The target is a CBS domain-containing protein from Thermofilaceae.

Target sequence: MNVKSLTSREPIVVEIGTPLRVAAQIMVKEKIGFLPIVSPSDHRRVLGVISERDFVRAFAQHRGLDDLNVEDVGTMEGLVKIREDEEVSKAAQLMLEHNVRHLIVVDKNDKLVGVVSLRDIVKIEEILEHRSKS

Starting binder: SNYDFDSEEDVDELFYIVFYDDDYDDDEKVVPKLLGLYLIFKFLPTPSVERLGEELVSYLEKYTDNGDLEAFEKALETIEEIYEEFERARQ

The two are predicted to dock like this:
Amino acid sequence: MNVKSLTSREPIVVEIGTPLRVAAQIMVKEKIGFLPIVSPSDHRRVLGVISERDFVRAFAQHRGLDDLNVEDVGTMEGLVKIREDEEVSKAAQLMLEHNVRHLIVVDKNDKLVGVVSLRDIVKIEEILEHRSKS
Amino acid sequence: SNYDFDSEEDVDELFYIVFYDDDYDDDEKVVPKLLGLYLIFKFLPTPSVERLGEELVSYLEKYTDNGDLEAFEKALETIEEIYEEFERARQ
């Protein structure tokens, strides 16, 4: 099973320069905990990621959300990505190796096509295991 | 930003999300909790809230520095105490 088959919707993103408080508002409104940080000129060009873990770290260091942008808090280097044509088992391996719960999914041109989460993998593996037993 | 959370009414909405919204996908609801705390510290910086806030930061540092899951659970409990202090002091 390819990683692309697990992406059920296009990811909600934020542009570099977005205030951290605005990113928090988006996460609350959309009920999500992970946002790709993208170029304003190309929303398929991923520059970084920000997750709920990054908010915890920022809050611990600053006791607030003021005067920070997403790139000040998020992971802007060493992004963990996976190609959409890779196997789901590779996604799970990368999540374990890098201690992350989400991966950026890219096409052959390194352009954003989606996000995959550990929850997505666990859910589909349970469904597939049930069907193979029946 | 057109949609800043900056009022006591926004704390009430975040309180509802944190304690009562069963449709929220984030299991720990970390971001709504922290956003609500940011507003509580802004609108109700009492000695009790500030003390709980310092305790919270100590637990969060242990979690982020060391992966201390027990400290994270204590942080979540402290967050709930801060929300309860806000409700009590405002009423």

All structures and binding effects here are computed estimates, and none has been tested by experiment.

## Mutant 1: E28A

The binder's E28, in helix 2, has no stable contact with the target. With E28A, predicted binding is essentially unchanged from the starting design, which remains the baseline. Alanine grazes the target's K31 and E52, while the binder's Y24 and V30 gain hydrogen bonds to the target's V28 backbone and E52, respectively. These additions apparently count for little.

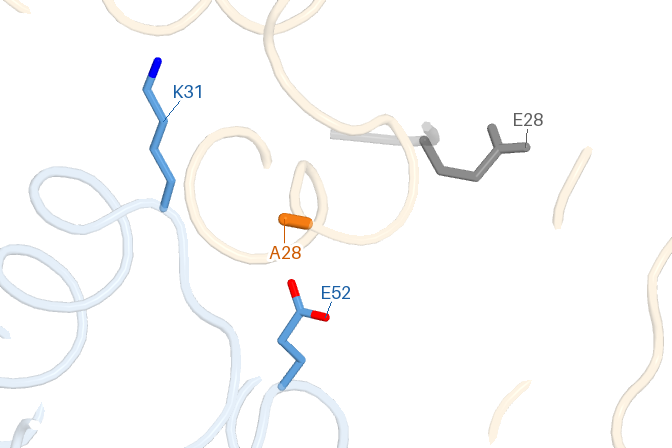
E28A near target K31 and E52, with the old binder overlaid on the new pose (old side chain gray, new orange, target residues blue). Dashes in these pictures mark polar contacts in a single prediction; some don't hold up in repeat predictions, and the text doesn't count them.

## Mutant 2: E84Q

E84 lies in the binder's helix 4, clear of the target. Replacing it with glutamine probably makes no real difference to affinity, and the baseline stands. Q84 touches nothing on the target either, which likely explains why the lost charge goes unnoticed.

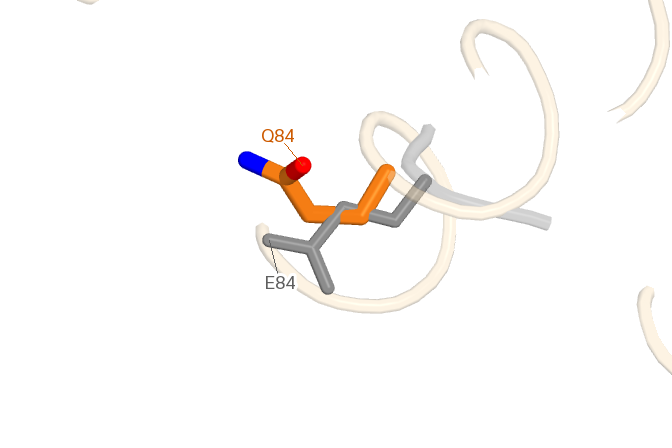
E84Q, with no target residue close enough to draw.

## Mutant 3: D4T

D4, in the binder's N-terminal loop, brushes the target's Q25. D4T is a large downgrade to predicted binding and is dropped. The mutant has no reliable modeled pose. So light a contact cannot explain this, though aspartate may support a loop shape that branched threonine disturbs.

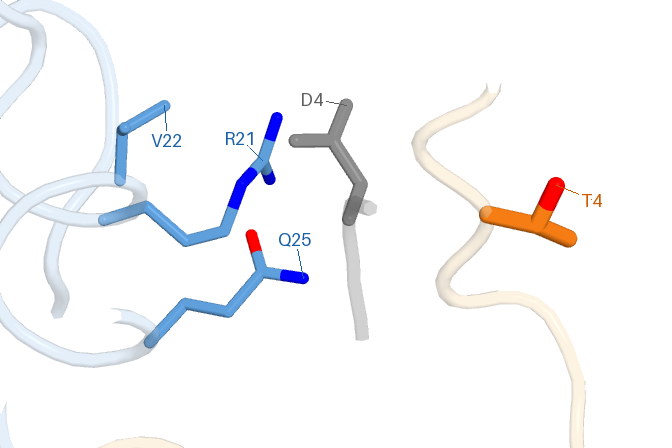
D4T overlaid on the earlier pose, near target R21, V22 and Q25.

## Mutant 4: P32A

The binder's P32, in helix 2, rests against the target's V28. P32A probably boosts affinity in the model and becomes the baseline.

Alanine keeps that contact, and its neighbors shift. The binder's Y24 hydrogen-bonds to the target's V28 backbone, D27 meets target E52, and V31 trades target F55 for V28. Binder E28 now lies against target K31 and I32, while F41 loses target R63. Alanine restores the backbone NH that proline lacks, which may let the helix settle more favorably.

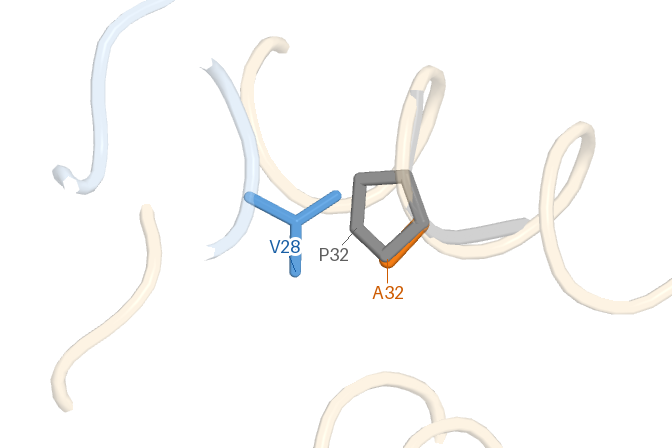
P32A beside target V28.

## Mutant 5: Y38F

Y38, in the binder's helix 2, sits against the target's R21, L65 and D66 and hydrogen-bonds to D66. With Y38F, predicted binding deteriorates, so tyrosine stays. Phenylalanine touches the same residues but cannot make the hydrogen bond, pointing to the hydroxyl as the useful difference.

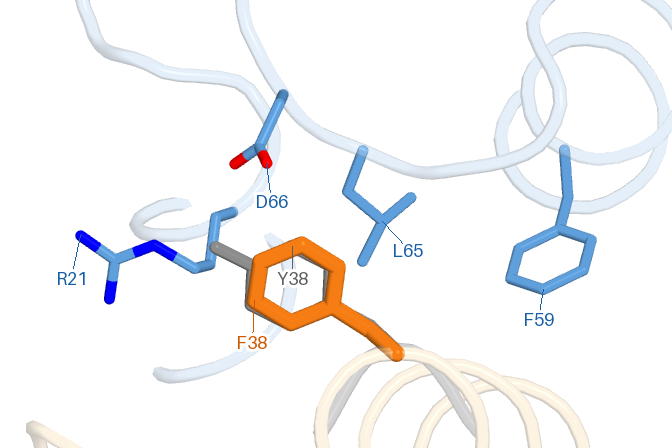
Y38F among target R21, F59, L65 and D66.

## Mutant 6: E28I

The baseline's E28 lies against the target's K31 and I32. E28I is expected to leave affinity about where it is and is not adopted. Isoleucine keeps those contacts, but the binder's Y24 loses its hydrogen bond to the target's V28 backbone. Binder D27 loses both a salt bridge with target R101 and an unfavorable approach to E52. These changes may roughly cancel.

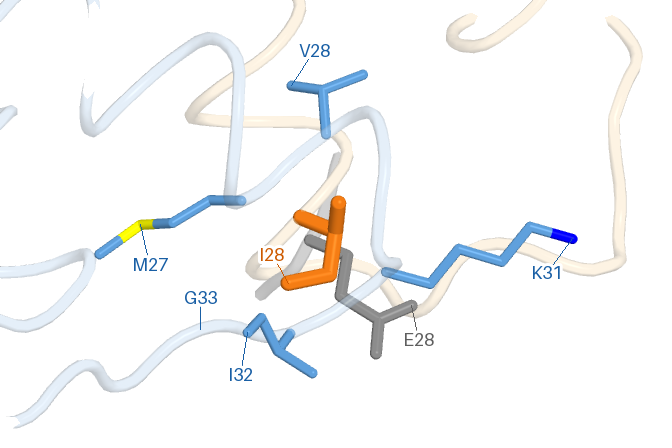
E28I near target M27, V28, K31, I32 and G33.

## Mutant 7: L34H

The binder's L34, in helix 2, nestles against the target's F55, V56 and F59. L34H is a major setback for predicted binding, and leucine is retained. No dependable pose emerges. Histidine's polar ring probably fits poorly against this hydrophobic patch.

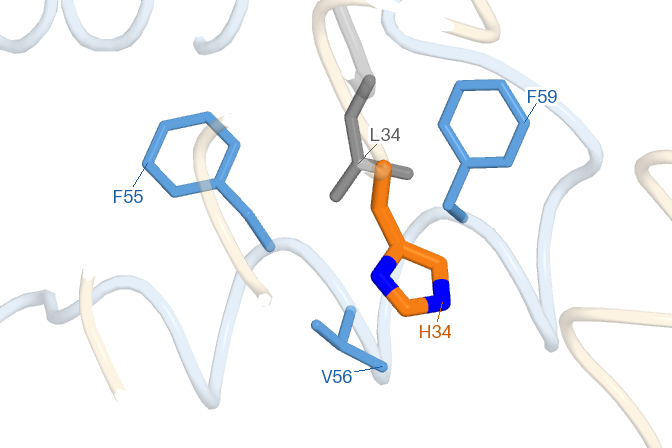
L34H overlaid on the earlier pose, facing target F55, V56 and F59.

## Mutant 8: L14F

L14, in the binder's helix 1, only grazes the target's V28 in the baseline. In the model, L14F sharply lowers affinity, so it is discarded.

Phenylalanine makes fuller contact with target V28, which also gains the binder's L35 but loses its F5. The binder's Y3 backbone adds a hydrogen bond to target Q25. The contacts do not account for so large a drop, although the bulky ring may crowd F5 or strain the binder's fold.

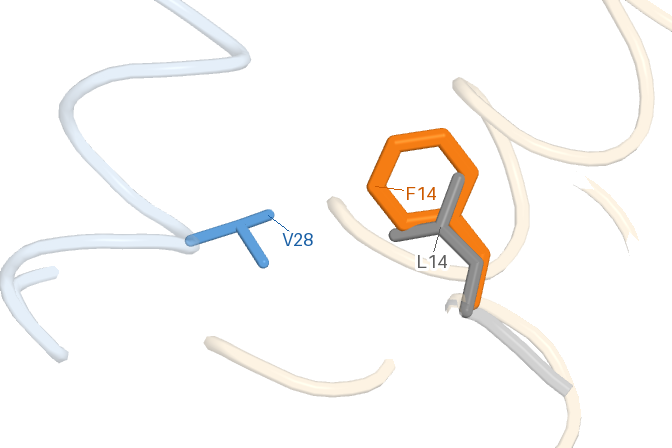
L14F beside target V28.

## Mutant 9: E28K

E28K reverses the charge of the binder residue lying against the target's K31 and I32. Predicted binding deteriorates severely, and the baseline holds. The complex cannot be modeled with confidence. Since uncharged isoleucine is tolerated here, the likely problem is the added positive charge beside target K31.

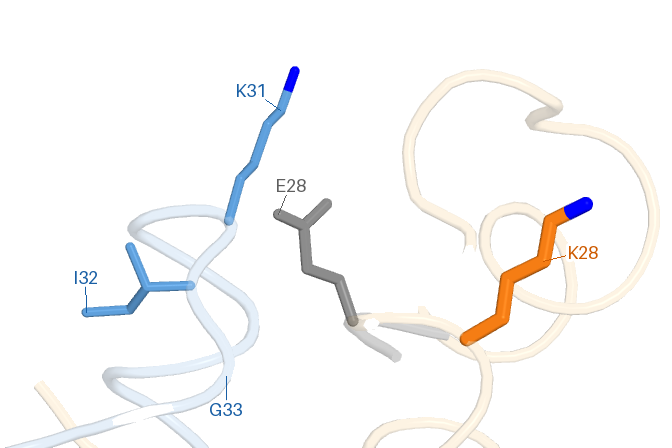
E28K overlaid on the earlier pose, near target K31, I32 and G33.

## Mutant 10: L34D

L34D puts a short, acidic side chain in place of the binder leucine that covers the target's F55, V56 and F59. The prediction is a large loss in affinity, and the substitution is rejected. As with histidine, no reliable pose is found. Both results suggest that this patch needs a nonpolar partner, and burying a carboxylate would be especially costly.

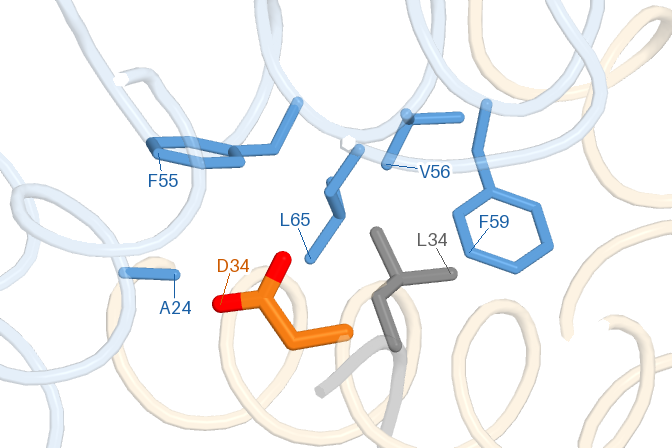
L34D overlaid on the earlier pose, among target A24, F55, V56, F59 and L65.

## Mutant 11: E28A

E28A is now tried alongside P32A, where the binder's glutamate touches the target's K31 and I32. It is an upgrade to predicted binding and joins the baseline.

Alanine keeps those contacts. The binder's D23 comes against target K31, while F5 leaves target Q25. A compact, helix-favoring residue may fit here more easily than a long, charged one. The same substitution was neutral with proline at position 32, so its value appears to depend on how helix 2 is seated.

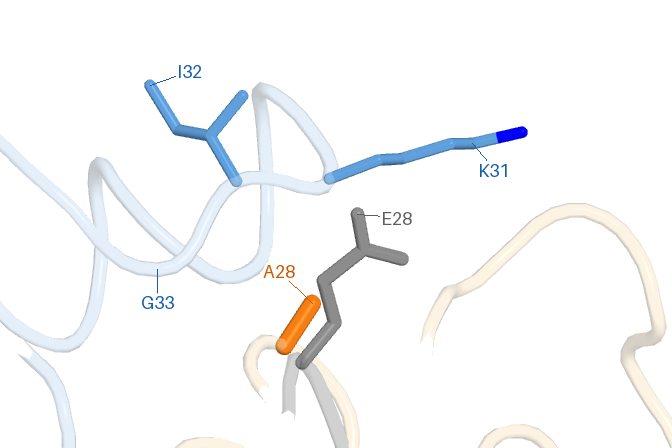
E28A near target K31, I32 and G33.

## Mutant 12: D6N

D6, in the binder's N-terminal loop, lightly touches the target's Q25. D6N probably does not alter modeled affinity and is not kept. Asparagine has no lasting target contact, while the binder's F5 returns to Q25. The charge at position 6 seems to matter little.

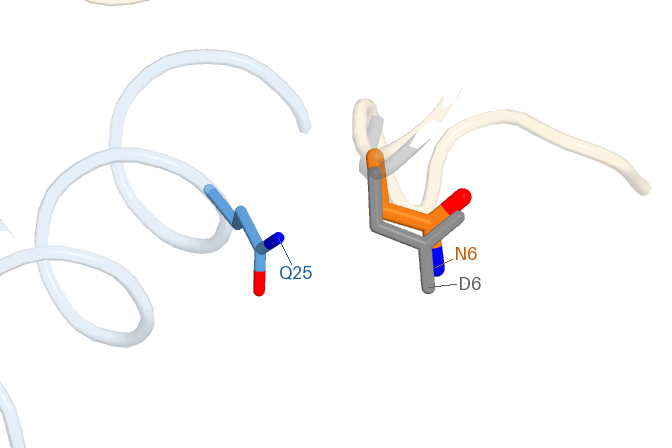
D6N near target Q25.

## Mutant 13: K33M

The binder's K33, in helix 2, makes no persistent contact with the target. With K33M, predicted binding improves, and this mutant becomes the baseline.

Methionine also stays clear of the target, so the effect looks indirect. The binder's F5 gains target Q25 and K29, and V57 gains target F59, while A32 loses target V28. Methionine may improve the binder's internal packing, but the contacts do not establish a cause.

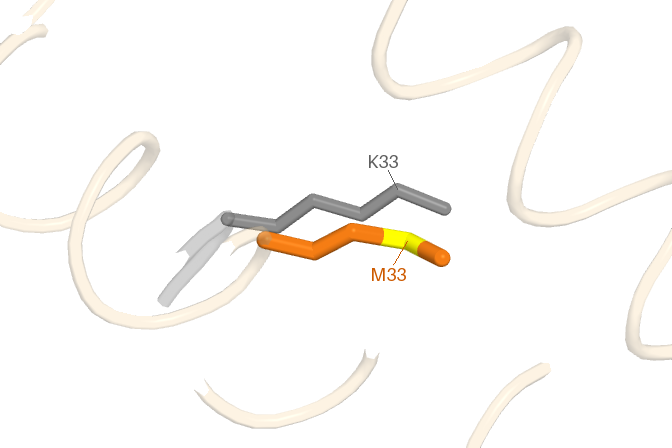
K33M, with no target residue close enough to draw.

## Mutant 14: A28V

The binder's A28 sits against the target's K31 and I32. A28V probably brings no real change in affinity, so alanine stays. Valine touches the same residues, suggesting that the site has room for a slightly larger nonpolar group without rewarding it.

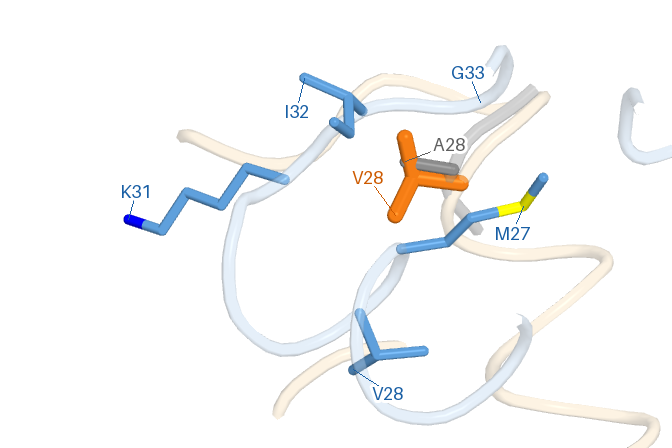
A28V near target M27, V28, K31, I32 and G33.

## Mutant 15: L35M

L35, in the binder's helix 2, leans on the target's Q25. L35M is neutral for predicted binding and is not carried forward. Methionine reaches target A24 and L65 instead, and the binder's F5 loses target K29. The flexible side chain seems to exchange one set of contacts for another of similar value.

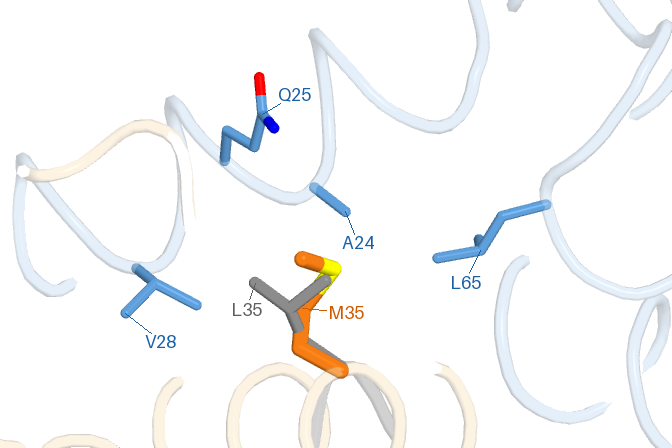
L35M among target A24, Q25, V28 and L65.

## Mutant 16: E54S

The binder's E54, in helix 3, touches the target's H62. In the model, E54S leaves affinity about the same, and the baseline is unchanged. Serine loses that contact, while the binder's Y3 picks up target Q25 and I26, and A32 regains target V28. The H62 contact is either minor or offset by these gains.

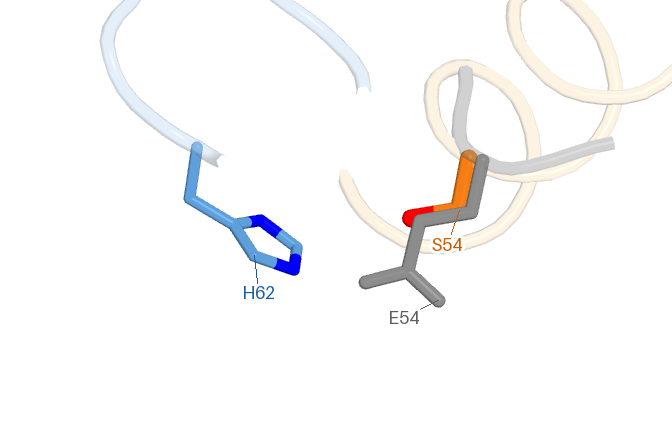
E54S near target H62.

## What this target favors

The best design carries P32A, E28A and K33M, and is predicted to bind far better than the start, with a confidently modeled interface.

Final binder: SNYDFDSEEDVDELFYIVFYDDDYDDDAKVVAMLLGLYLIFKFLPTPSVERLGEELVSYLEKYTDNGDLEAFEKALETIEEIYEEFERARQ

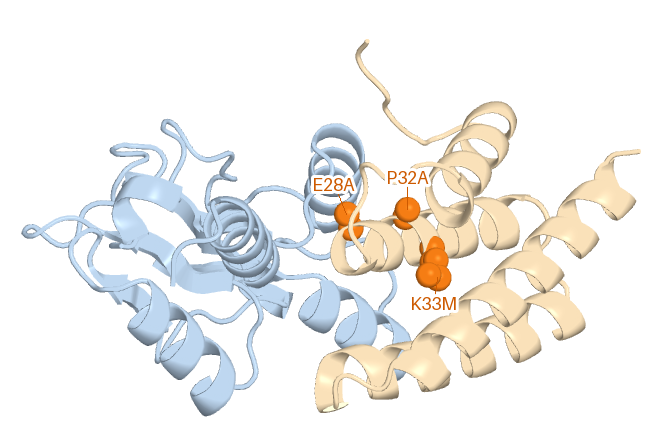
The final complex, with the target pale blue, the binder pale orange and the side chains that differ from the start as orange spheres.

The predictions favor an interface built around the binder's helix 2. Keep leucine at position 34 against the target's F55, V56 and F59, and tyrosine at 38 for its hydrogen bond to target D66. Alanine is preferred over proline at 32. With that in place, position 28 does best with a small nonpolar residue, alanine or valine, against target K31 and I32. Methionine is favored over lysine at 33, apparently indirectly.

Other modeled contacts were not tested by substitution. The binder's V31 meets target A24, M27, V28 and E52, and F5 covers target Q25, V28 and K29. Binder Y24 hydrogen-bonds to the target's V28 backbone, while D23 and D27 form salt bridges with target K31 and R101, respectively. In helix 3, V57, L60 and E61 lie along the target's V56, F59 and A60.

Binder positions 6, 35, 54 and 84 tolerate the substitutions tried. The predictions argue against polar or charged residues at 34, lysine at 28, losing the hydroxyl at 38, phenylalanine at 14 and threonine at 4, even though the original residues at those last two positions make little contact with the target.